The target was the dinitrogenase iron-molybdenum cofactor biosynthesis domain-containing protein from Ignavibacterium.

Target sequence: MSTTLSVAFATNDGINTSAHFGRAKYFEVFKVENGEIKSRERREKPDFHSEANHNHQNQEGHQTRHEIIFSLTEDCDYIVAAGMGYGIYDFLSSKGKHPIVTSVKSIDEALSLLIENKLENHTEKLH

Starting minibinder: SAAAILNPGSRQYRQLRRIIRRILERDFARARAQGGPPLTEEQFEAGFRKMIEALARDEAEEEAQ

Every structure and outcome here came from computational prediction, not from an experiment.

The first design made the change E62R in the binder's third helix, where the glutamate lay against target S50. Predicted recognition of the target was about equal to that of the parent, the best design so far, which was kept. The arginine met target H49 and hydrogen-bonded to H62, but its positive charge came near that of target R65, perhaps cancelling any benefit.

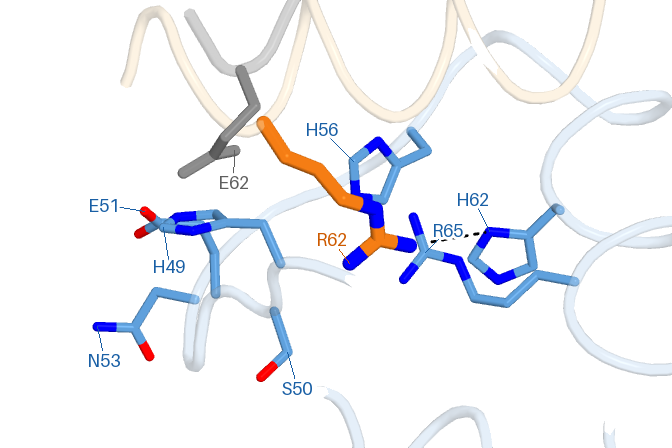
E62R near target H49, S50, H62 and R65, with the old side chain gray, the new one orange and target residues blue. Here and below, any dashes link polar atoms that lie close in one sampled model; only those that persist from model to model count as bonds in the text.

R57Q and E59S came together in the same helix. R57 had formed a salt bridge with target E60, and E59 a hydrogen bond with target H49. Predicted affinity fell, and the pair was dropped. Both replacements only grazed the target. Binder K50 took up a bridge to E60, apparently without making up for the losses.

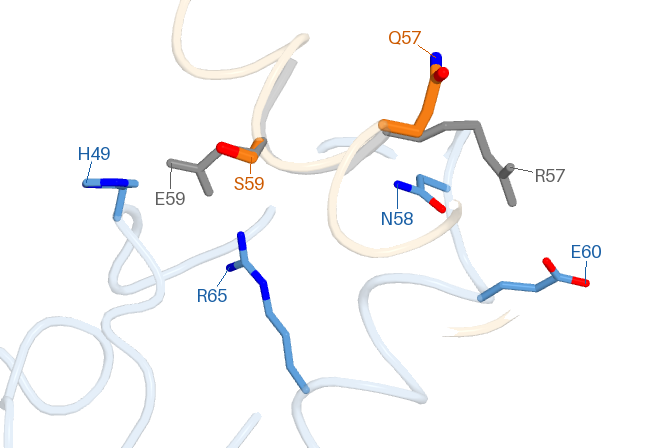
E59S and R57Q with target H49, N58, E60 and R65.

D58G removed a side chain that touched target G61, hydrogen-bonded to N58 and formed a salt bridge with R65. The binder was predicted to be neither tighter nor looser, so the parent stayed. Glycine kept almost none of these interactions, and the contacts did not explain why that cost so little.

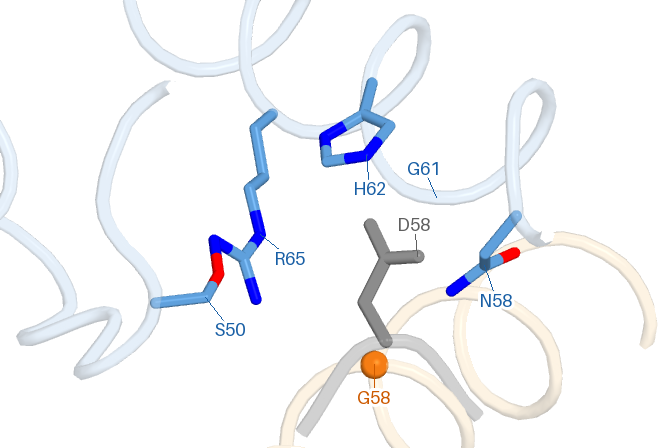
D58G among target S50, N58, G61, H62 and R65.

E62L put a hydrophobic residue in place of the glutamate beside target S50. The variant was expected to keep the parent's affinity and was not adopted. Leucine rested against target H49 and E51, a polar stretch of loop that probably offered little reward for a large nonpolar group.

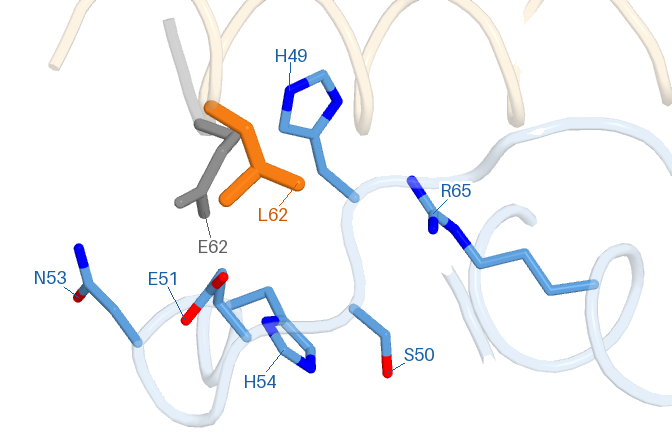
E62L beside target H49, S50 and E51.

In the second helix, Q12F replaced a glutamine that only brushed target P46 and D47. The prediction was a decline from the parent, and the change was discarded. Phenylalanine did settle against P46, so making that contact was not enough. Its rigid ring may have fitted the loop poorly.

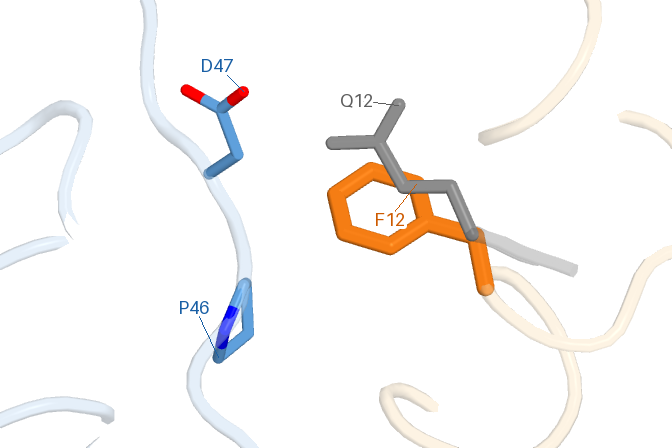
Q12F with target P46 and D47.

Q12M replaced the same loosely engaged glutamine with methionine. This seemed to help predicted binding, and the design became the parent. Methionine also lay against target P46, while binder E59 gained contact with target F48 and a hydrogen bond to the S50 backbone. A flexible nonpolar chain could plausibly cover the proline while letting the rest of the binder seat well.

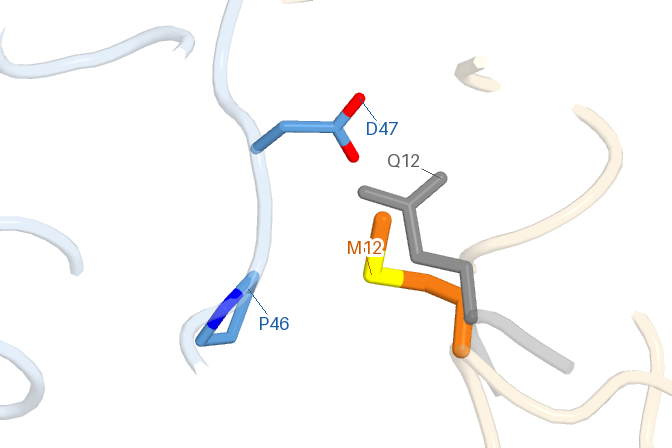
Q12M with target P46 and D47.

The next design combined R26H and A54Q. In the second helix, R26 had formed a salt bridge with target E74. In the third, A54 had touched target E60 and bonded to N58 through its backbone. Modelled recognition was poorer, and neither change was kept. Glutamine preserved the alanine's contacts and added a hydrogen bond to target T64, but histidine scarcely reached E74. The lost bridge was a plausible cause, though the two changes were not tested apart.

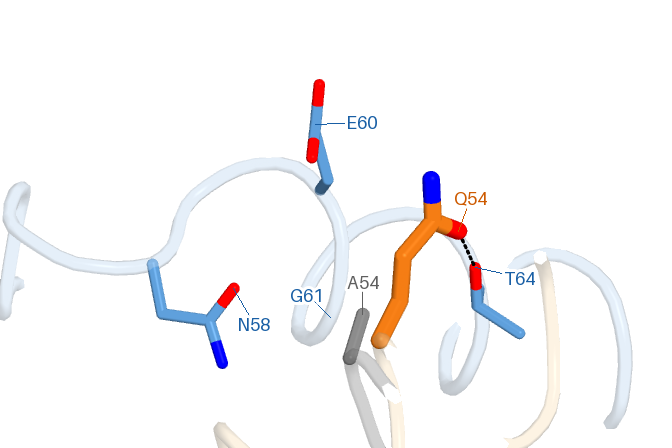
A54Q with target N58, E60, G61 and T64.

M12Y exchanged the methionine on target P46 for tyrosine. Computed affinity dropped, and methionine stayed. Tyrosine kept the proline contact and bonded to the target's D47 backbone, but binder E59 lost its hold on F48 and on the backbone of H49 and S50. As with phenylalanine, a bulky ring seemed ill suited here, perhaps because it shifted the binder against the loop.

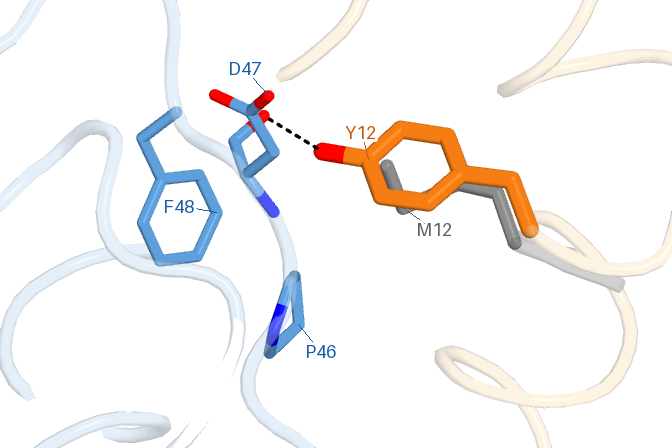
M12Y with target P46, D47 and F48.

I23L and E61D followed. I23, in the second helix, had nestled against target E67, I68 and S71, while E61, in the third, had hydrogen-bonded to target N55. The result was likely a looser binder by the prediction, and it was set aside. Leucine touched the same residues as isoleucine, but the shorter aspartate lost the bond to N55. Either reduced reach or altered packing could have been responsible.

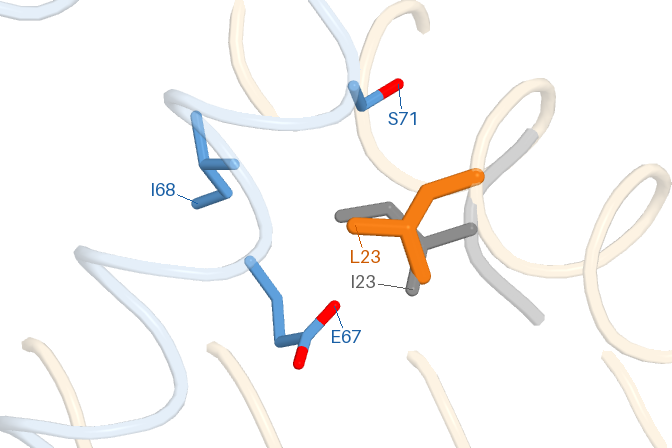
I23L against target E67, I68 and S71.

R57S shortened an arginine that, in this parent, only skimmed target N58. The variant was expected to lose affinity and was not carried forward. Serine made similarly faint contact, while neighbouring binder D58 traded its hydrogen bond to target N58 for one to H62. The direct contacts left the decline unexplained, although arginine may have helped by stabilising the helix or attracting nearby acidic residues.

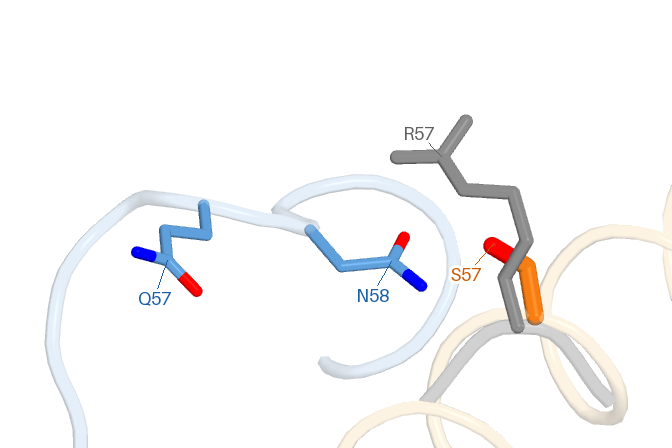
R57S near target Q57 and N58.

M12H was paired with E59L. M12 had covered target P46, and E59 had lain along F48 and H49 with hydrogen bonds to H49 and S50. The prediction showed a steep decline, and the parent was retained. Histidine found no stable contact, and leucine kept only F48, since its side chain could not accept hydrogen bonds. Two holds on the same target loop had weakened at once, which probably accounted for the size of the loss.

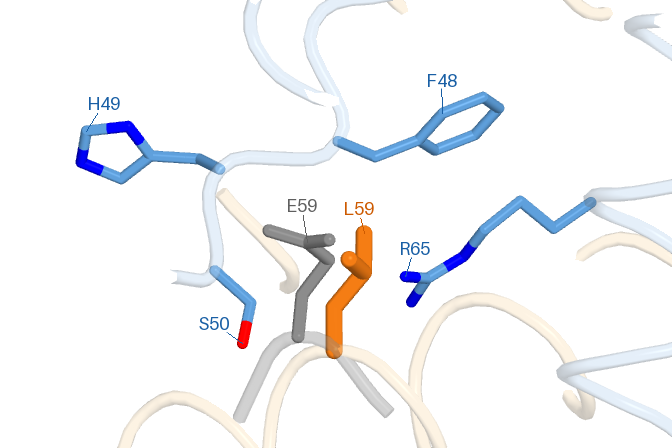
E59L with target F48, H49, S50 and R65.

D58W replaced an aspartate that was now hydrogen-bonded to target N53, N58 and H62 and paired with R65. This appeared to hurt predicted binding, so aspartate remained. Tryptophan spread across target N58, G61, H62 and R65 without those polar bonds. Because glycine had been tolerated in the earlier parent, excess bulk was a likelier explanation than the missing charge alone.

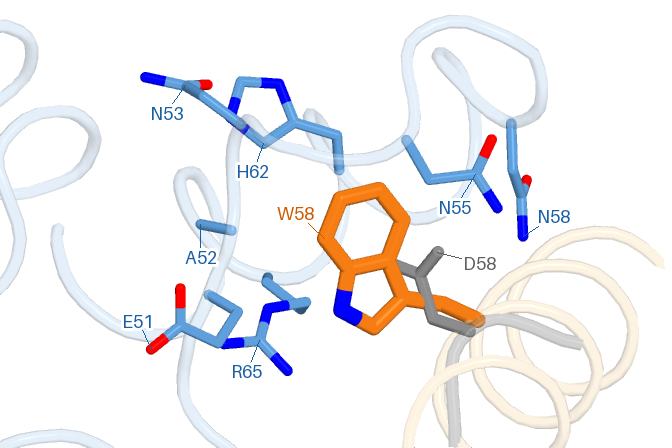
D58W among target N53, N55, N58, H62 and R65.

R22E reversed the charge of a second-helix residue in marginal contact with target S71 and L72. Predicted recognition matched that of the parent, which stayed in place. Glutamate barely reached S71, suggesting that this position was too peripheral for its charge to matter much.

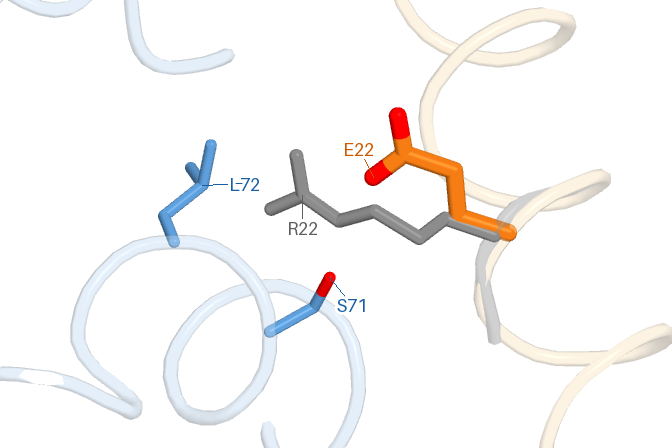
R22E near target S71 and L72.

E62A trimmed the glutamate that now lay against target H49 and S50. Computed affinity rose, and this design became the parent. Alanine kept both contacts, and binder D58 gained contact with target S50 and a hydrogen bond to H62. Since arginine and leucine had brought no gain, removing the negative charge was probably not sufficient. A small side chain may have let the loop draw closer.

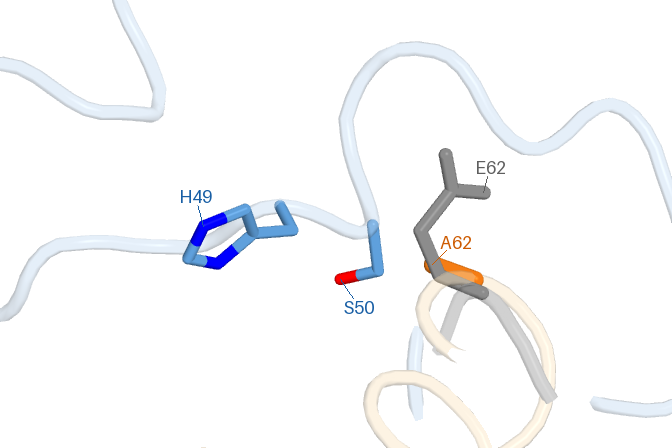
A62 from the E62A change, with target H49 and S50.

A54M and A62N enlarged two alanines, the first beside target N58 and E60 and the second against target H49 and S50. The binder was predicted to be much looser, and both alanines were kept. Methionine added no contacts, and asparagine lost S50. Binder D58 also parted from S50, and binder K50 lost its bridge to E60. Crowding may have pushed the third helix out of position, but neither change could be blamed alone.

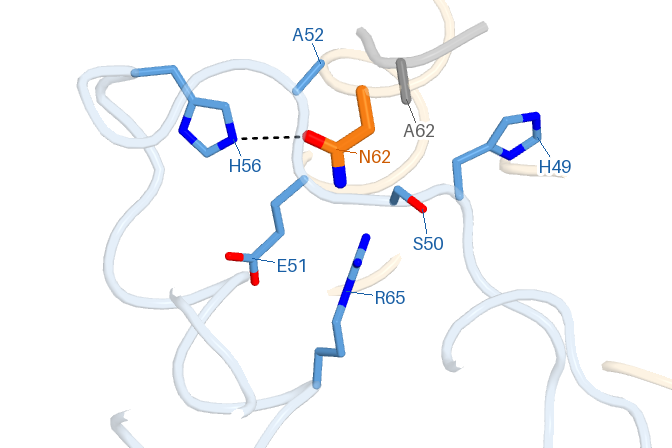
A62N with target H49, S50, E51 and R65.

Q15M and D27R both altered the second helix. Q15 had touched target P46 and bonded to the E44 backbone, whereas D27 had no lasting target contact. The variant was expected to gain affinity, and it became the parent. Methionine stretched along target E44, K45 and P46, arginine formed a salt bridge with target E67, and binder R18 bridged to E44. Broader packing and better charge pairing were both reasonable explanations, and their shares could not be separated.

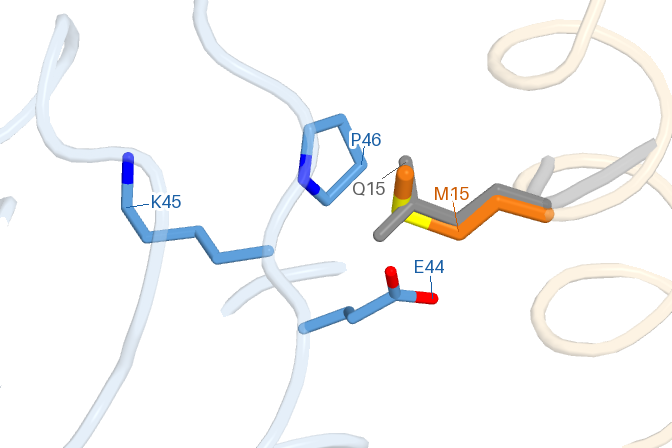
Q15M along target E44, K45 and P46.

I19S was combined with E59D. I19, in the second helix, had sat among target P46, I68 and L72, while E59 held the loop from F48 to S50. The prediction was a large decline, and the pair was rejected. Serine left the hydrophobic patch, and aspartate bonded to the target's D47 backbone in place of the glutamate's former partners. Binder M15 and L16 also lost contacts, suggesting that the binder had shifted once these two supports were altered.

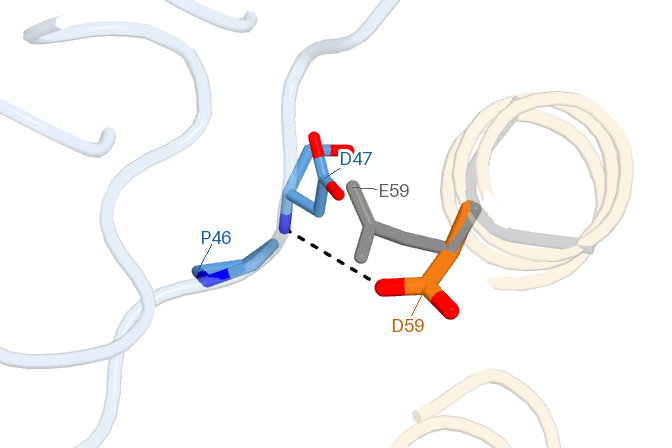
E59D near target P46 and D47, with the old binder laid onto the new pose.

The best design overall carried Q12M, Q15M, D27R and E62A. It was predicted to bind far better than the starting minibinder, with a confidently modelled interface.

Final sequence: SAAAILNPGSRMYRMLRRIIRRILERRFARARAQGGPPLTEEQFEAGFRKMIEALARDEAEAEAQ

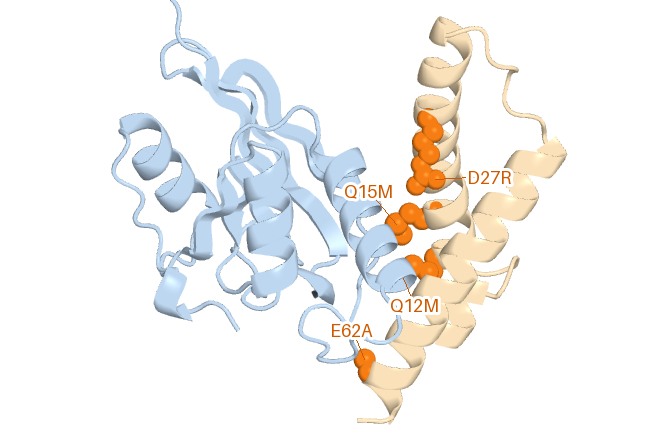
The final complex, with the target pale blue, the binder pale orange and side chains that differ from the start as orange spheres.

For this target, the predictions favored a second helix with a nonpolar face and positive flanks. Binder M12, M15, L16 and I19 gathered around target P46, and I19 and I23 covered the helix bearing I68. Position 12 did best with flexible methionine and poorly with aromatic rings. Arginines at binder positions 11, 18, 26 and 27 met target E44, E74 and E67, though none was tested alone.

On the third helix, M51 and L55 supplied packing near target T64, and E59 held the loop from F48 to S50. Every design that replaced E59 fared worse, always alongside another change. The predictions favored alanine at 62, arginine over serine at 57, and aspartate or glycine rather than tryptophan at 58. They argued against adding bulk along this helix or shortening side chains such as I19 and E59, and extra contacts alone were no guarantee of better predicted binding.